Editing a minibinder against a Runella lipocalin-like protein

The surface this binder covers is a patch of strands and loops, with a little helix, on a lipocalin-like domain-containing protein from Runella. The patch mixes nonpolar side chains with polar groups, and the 68-residue minibinder meets it mainly through its second and third helices.

Target sequence: MKKLTFIYSLLLTFFLVSCDRSTTDEPTNEATVRVLTTNPWKVDKITDLNGNVINTASLPEQSKALFGINIQFSDDKTVRAIDPIARTVINGGTWSFLDNEKTLDIDIKDLKGQFPINKLERSRMVLLNKITYNGLTFNVNLELVPAL

Starting binder: DEELITIDEAAEALLEFLIQNGIVKEEDKDGAYEILSIILRAAASDGKDGITSKEFREVFEEILRANQ

All structures and binding changes here are computed rather than measured, and reflect how a predictive model judges each mutant's interface.

At the start, binder helix 2 rests against target Ile54, Ser58, Tyr133, Asn134, Leu136 and Phe138, while helix 3 meets target Leu49, Thr137 and Phe138. Each mutant is built on, and compared with, the best design so far, called the current lead.

The p.Arg57His mutant looks, in prediction, like neither a better nor a worse binder than the starting design. Neither arginine nor histidine at this helix 3 position keeps in contact with the target, and the edit is set aside.

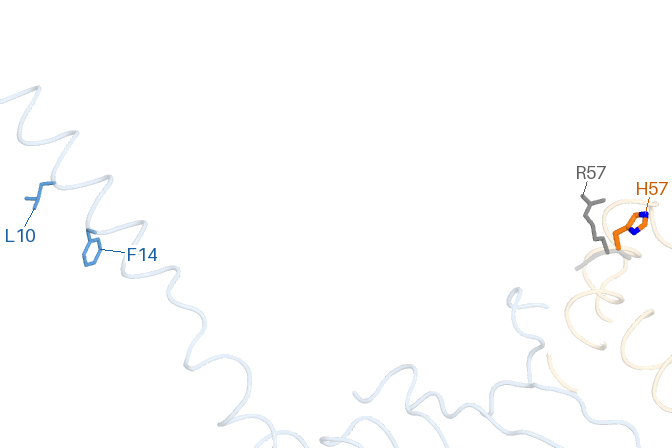
The p.Arg57His edit, with the old side chain gray, the new one orange, and target Leu10 and Phe14 blue. Each close-up shows one of several predicted models, with close polar atoms joined by dashes; some don't hold up in repeat predictions, and the text doesn't count them.

The binder with p.Glu62Leu is predicted to match the current lead. On helix 3, glutamate lies against target Leu49, whereas leucine meets target Asp48 and Asn50 as the binder shifts. Removing the charge seems only to trade neighbors, so glutamate stays.

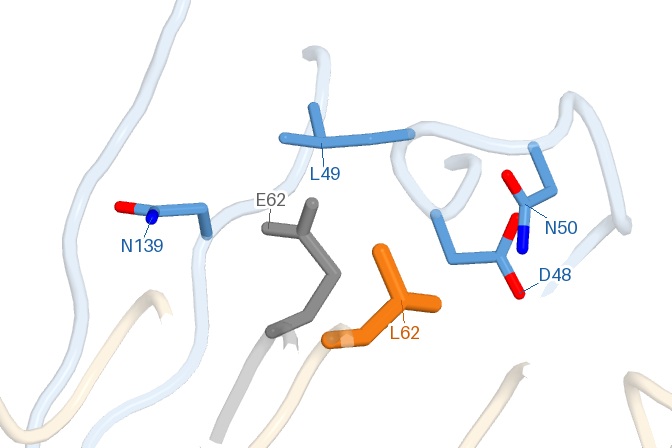
The p.Glu62Leu edit with target Asp48, Leu49, Asn50 and Asn139.

The edit p.Glu34Leu leaves the binder's predicted hold on the target as it was. This helix 2 glutamate only grazes target Tyr133, and leucine finds no lasting partner in a shifted pose. A nonpolar side chain generally needs a surface to bury against, and this one is not retained.

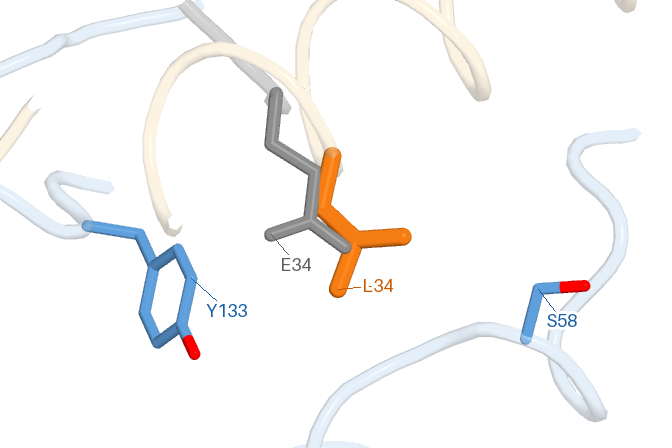
The p.Glu34Leu edit with target Ser58 and Tyr133.

The p.Phe17Ile mutant is modelled as binding about as well as the current lead. Neither side chain engages the target steadily from this helix 1 position, and phenylalanine remains.

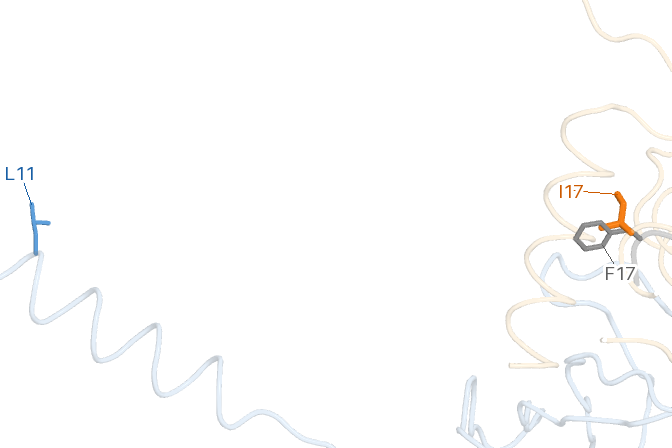
The p.Phe17Ile edit with target Leu11.

The binder with p.Ile39Leu is predicted to outbind the current lead, and replaces it. Both side chains reach from helix 2 to target Phe138, but leucine branches farther from the backbone. The binder resettles, so that its Ile35 and Ile63 meet target Leu136 while its Leu18 lets go of that residue. The gain may come from a better fit across this nonpolar patch.

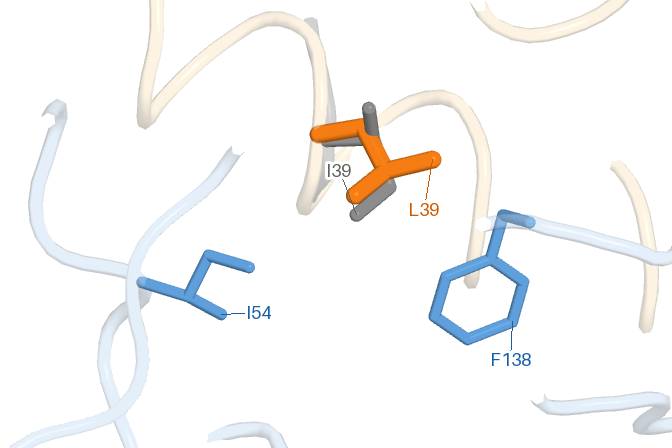
The p.Ile39Leu edit with target Ile54 and Phe138.

The edit p.Glu62Asn leaves the predicted hold tighter than the current lead's. Asparagine keeps the contact with target Leu49, adds one with target Asn139, and hydrogen bonds to that residue's backbone. As the pose adjusts, binder Asp28 reaches target Gly135, and binder Asn67 loses its packing against target Thr137 but keeps its hydrogen bond. A short, neutral amide appears well suited to the backbone here, and the edit is carried forward with p.Ile39Leu.

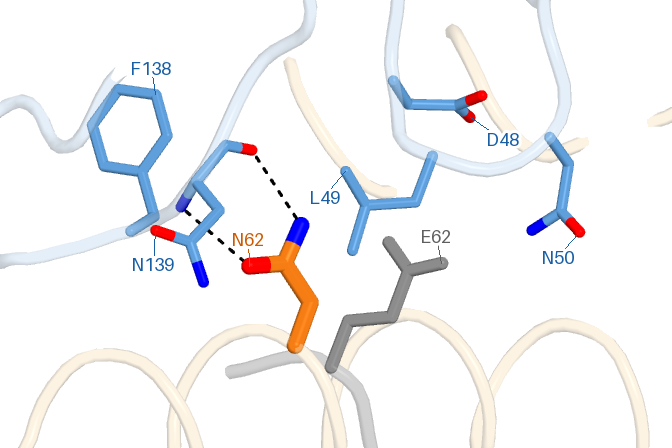
The p.Glu62Asn edit with target Asp48, Leu49, Asn50, Phe138 and Asn139.

The p.Leu39Tyr mutant looks like a worse binder than the current lead in the model. Tyrosine still touches target Phe138 and also reaches target Ile54, but the binder moves. Its Ile63 switches from target Leu136 to Phe138, its Leu18 and Val24 pick up Leu136, and its Asn62 and Asp28 lose target Leu49 and Gly135, respectively. The ring may be too bulky for the existing fit, so leucine stays.

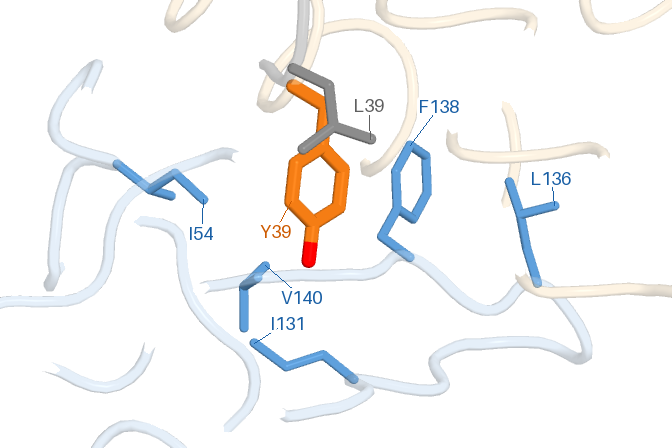
The p.Leu39Tyr edit with target Ile54, Ile131, Leu136, Phe138 and Val140.

The binder with p.Asn62Met is predicted to underperform the current lead by a wide margin. In a shifted pose, methionine lies against target Asp48 and Leu49, and both the packing and the hydrogen bond with target Asn139 disappear. Nonpolar contact apparently cannot replace the amide, which is kept.

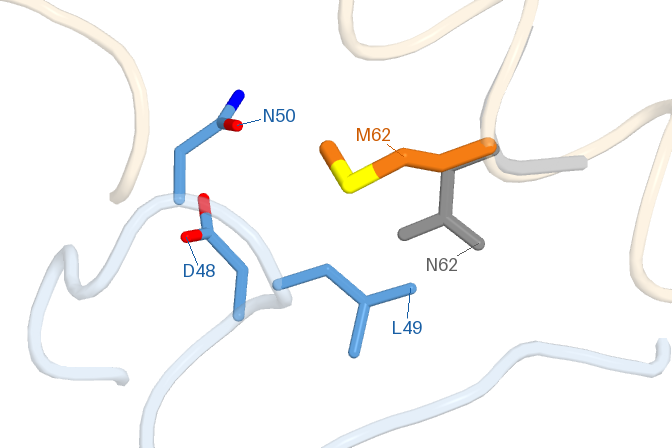
The p.Asn62Met edit with target Asp48, Leu49 and Asn50, the old binder superimposed on the new pose.

The edit p.Ala66Met leaves the computed hold much looser. On helix 3, alanine sits against target Thr137 and Phe138, and methionine extends this to Lys130 and Asn139. Yet the binder is displaced, its Asp28 losing target Gly135 and its Asn62 losing target Leu49. Alanine probably lets the helix lie close to the strand, and it stays.

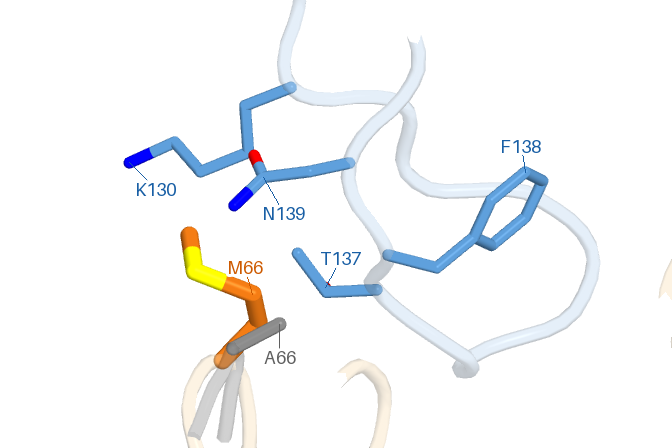
The p.Ala66Met edit with target Lys130, Thr137, Phe138 and Asn139, the old binder superimposed on the new pose.

The p.Ala66Glu mutant looks, by prediction, like a far worse binder than the current lead. Glutamate keeps alanine's packing partners and adds a salt bridge to target Lys130 and a hydrogen bond to target Asn139. However, the pose shifts, the same Gly135 and Leu49 contacts vanish, and binder Ile35 leaves target Leu136. The edit is dropped. That charged and nonpolar replacements both fare badly suggests a size limit, which attractive new bonds do not overcome.

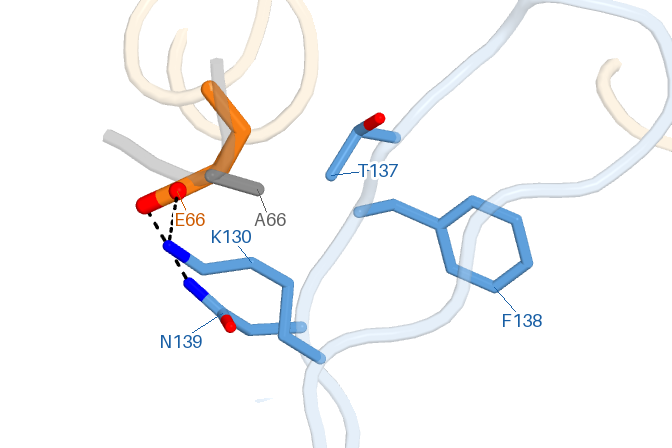
The p.Ala66Glu edit with target Lys130, Thr137, Phe138 and Asn139.

The binder with p.Asn62Phe is expected to fall far short of the current lead, and is discarded. The model cannot place it reliably, so its contacts are unknown. Phenylalanine cannot reproduce the amide's hydrogen bonding near target Asn139, a plausible cause that agrees with the methionine result.

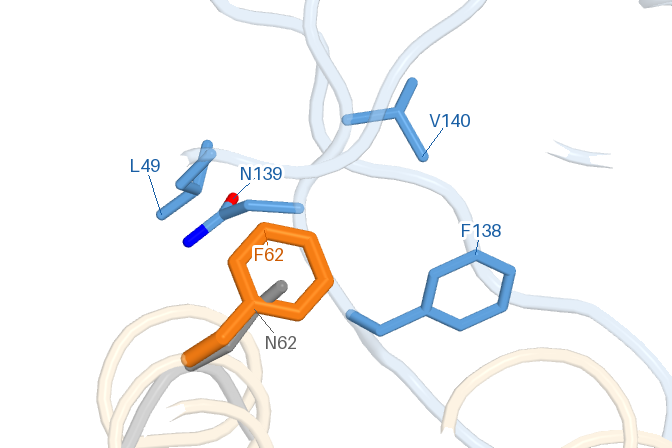
The p.Asn62Phe mutant overlaid on the earlier pose, with target Leu49, Phe138, Asn139 and Val140.

The edit p.Asn67Thr leaves the predicted hold far looser. In the current lead, this helix 3 asparagine hydrogen bonds to the backbone of target Thr137. The shorter, branched threonine may not reach, although the mutant's placement is too uncertain to confirm that. Asparagine is retained.

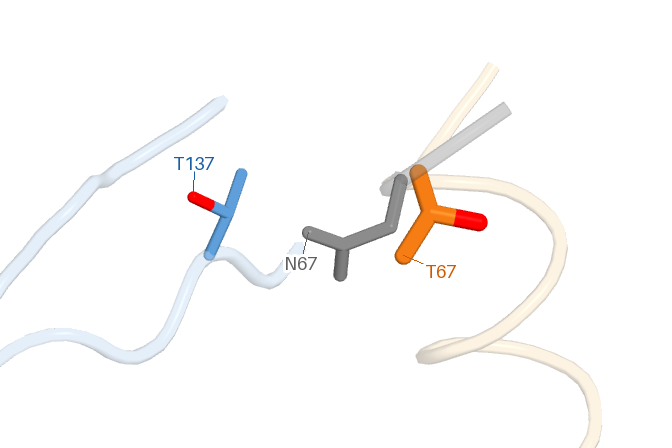
The p.Asn67Thr mutant overlaid on the earlier pose, with target Thr137.

The p.Ile35Val mutant is modelled as a better binder than the current lead. From helix 2, valine touches the same target residues as isoleucine: Tyr133, Asn134, Leu136 and Phe138. Having one less carbon may ease a snug fit, but the contacts do not explain the gain. The current lead becomes p.Ile35Val + p.Ile39Leu + p.Glu62Asn.

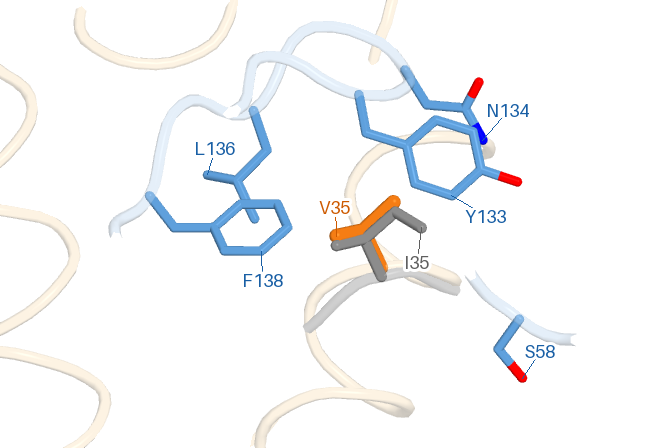
The p.Ile35Val edit with target Ser58, Tyr133, Asn134, Leu136 and Phe138.

The binder with p.Lys54Thr matches the current lead in predicted binding. This helix 3 position has no stable partner on the target before or after, and the edit is not adopted.

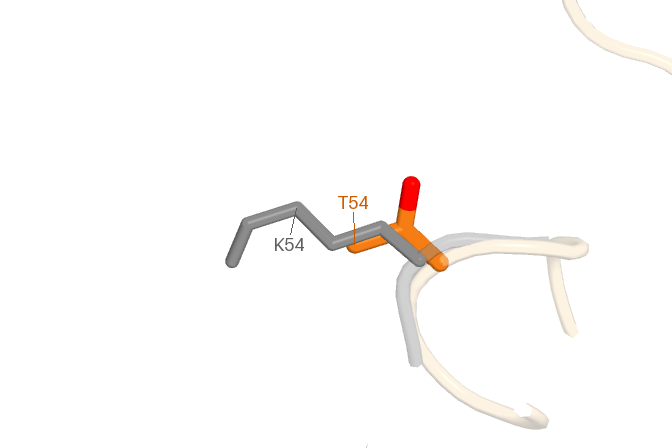
The p.Lys54Thr edit, with no target residue near enough to draw.

The edit p.Ala43Tyr leaves the modelled hold much looser. On helix 2, alanine only brushes target Asp48 and Asn52, whereas tyrosine presses against Asp48. Binder Glu58 gains a hydrogen bond to target Asn50, but binder Ala42 loses target Ile54. A large ring against this polar loop may cost useful nonpolar packing next door, so alanine stays.

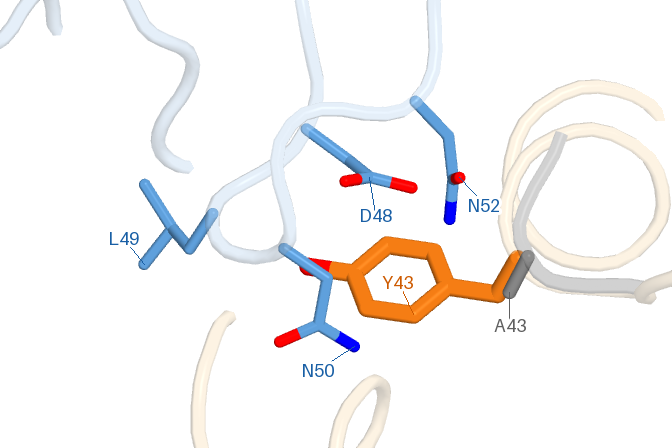
The p.Ala43Tyr edit with target Asp48, Leu49, Asn50 and Asn52.

The p.Ala32Val mutant looks neither stronger nor weaker than the current lead in computed binding. This helix 2 alanine shares a backbone-to-backbone hydrogen bond with target Asn134, while valine instead leans on target Gly135 and Leu136. The exchange appears roughly even, and the lead is unchanged.

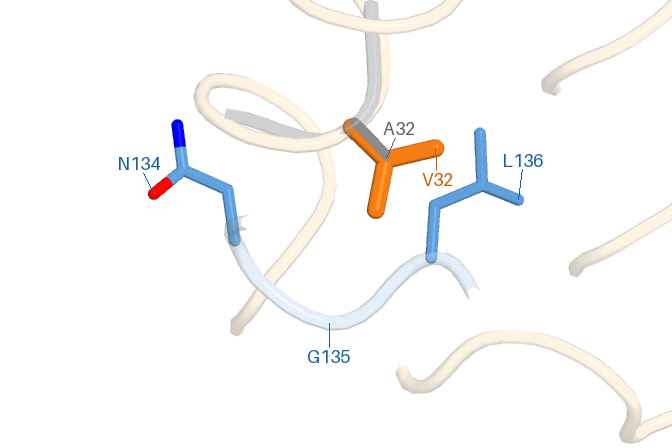
The p.Ala32Val edit with target Asn134, Gly135 and Leu136.

The binder with p.Leu39Tyr, now built on the lead carrying Val35, is predicted to underperform that lead. Tyrosine again adds target Ile54 to its Phe138 contact. Binder Asn62 and Ile63 gain target Phe138, but binder Val35 loses it, and binder Asp28 and Ala32 lose their links to the target loop at Asn134 and Gly135. A smaller neighbor apparently does not make room for the ring, and leucine stays.

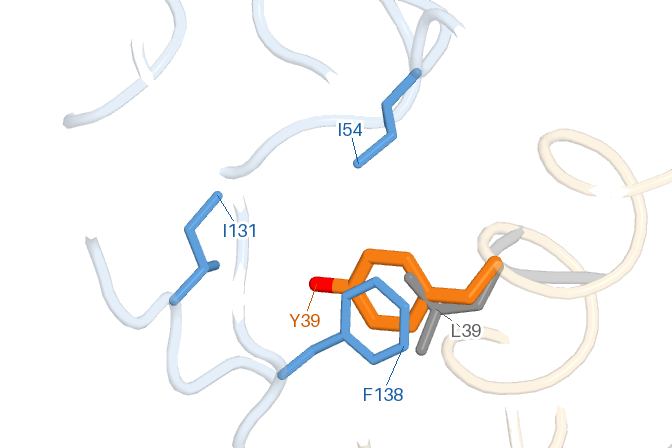
The p.Leu39Tyr edit with target Ile54, Ile131 and Phe138, the old binder superimposed on the new pose.

The best design overall is p.Ile35Val + p.Ile39Leu + p.Glu62Asn. It is predicted to bind far better than the starting design, and its interface is modelled with confidence.

Final binder: DEELITIDEAAEALLEFLIQNGIVKEEDKDGAYEVLSILLRAAASDGKDGITSKEFREVFENILRANQ

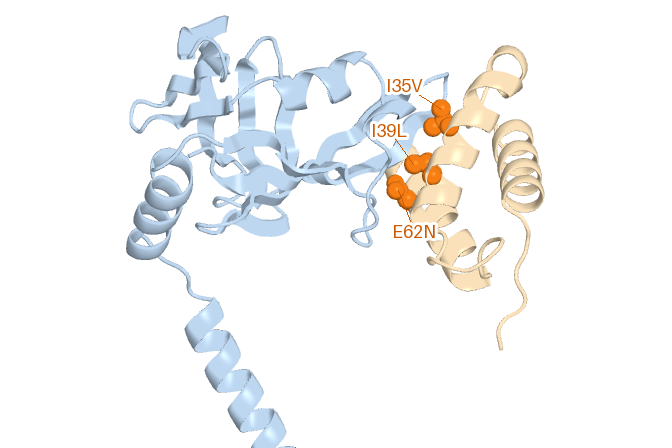
The whole final complex, with the target pale blue, the binder pale orange, and side chains that differ from the start as orange spheres.

For this target, the predictions favor modestly sized aliphatic side chains over the patch formed by target Tyr133, Leu136 and Phe138. Binder Val35 and Leu39 fill that role, alongside Leu36 and Ile63, which are untested. They also favor short amides along the target strand, with binder Asn62 and Asn67 bonding to the backbone of target Asn139 and Thr137, respectively, and small alanines at binder positions 43 and 66.

The predictions argue against tyrosine at binder positions 39 and 43, large nonpolar replacements for Asn62, long side chains at 66 and threonine at 67. The edits tried at binder positions 17, 32, 34, 54 and 57 make little difference. Across this surface, they favor a close fit and well-placed hydrogen bonds to the target's backbone over larger side chains that touch more residues.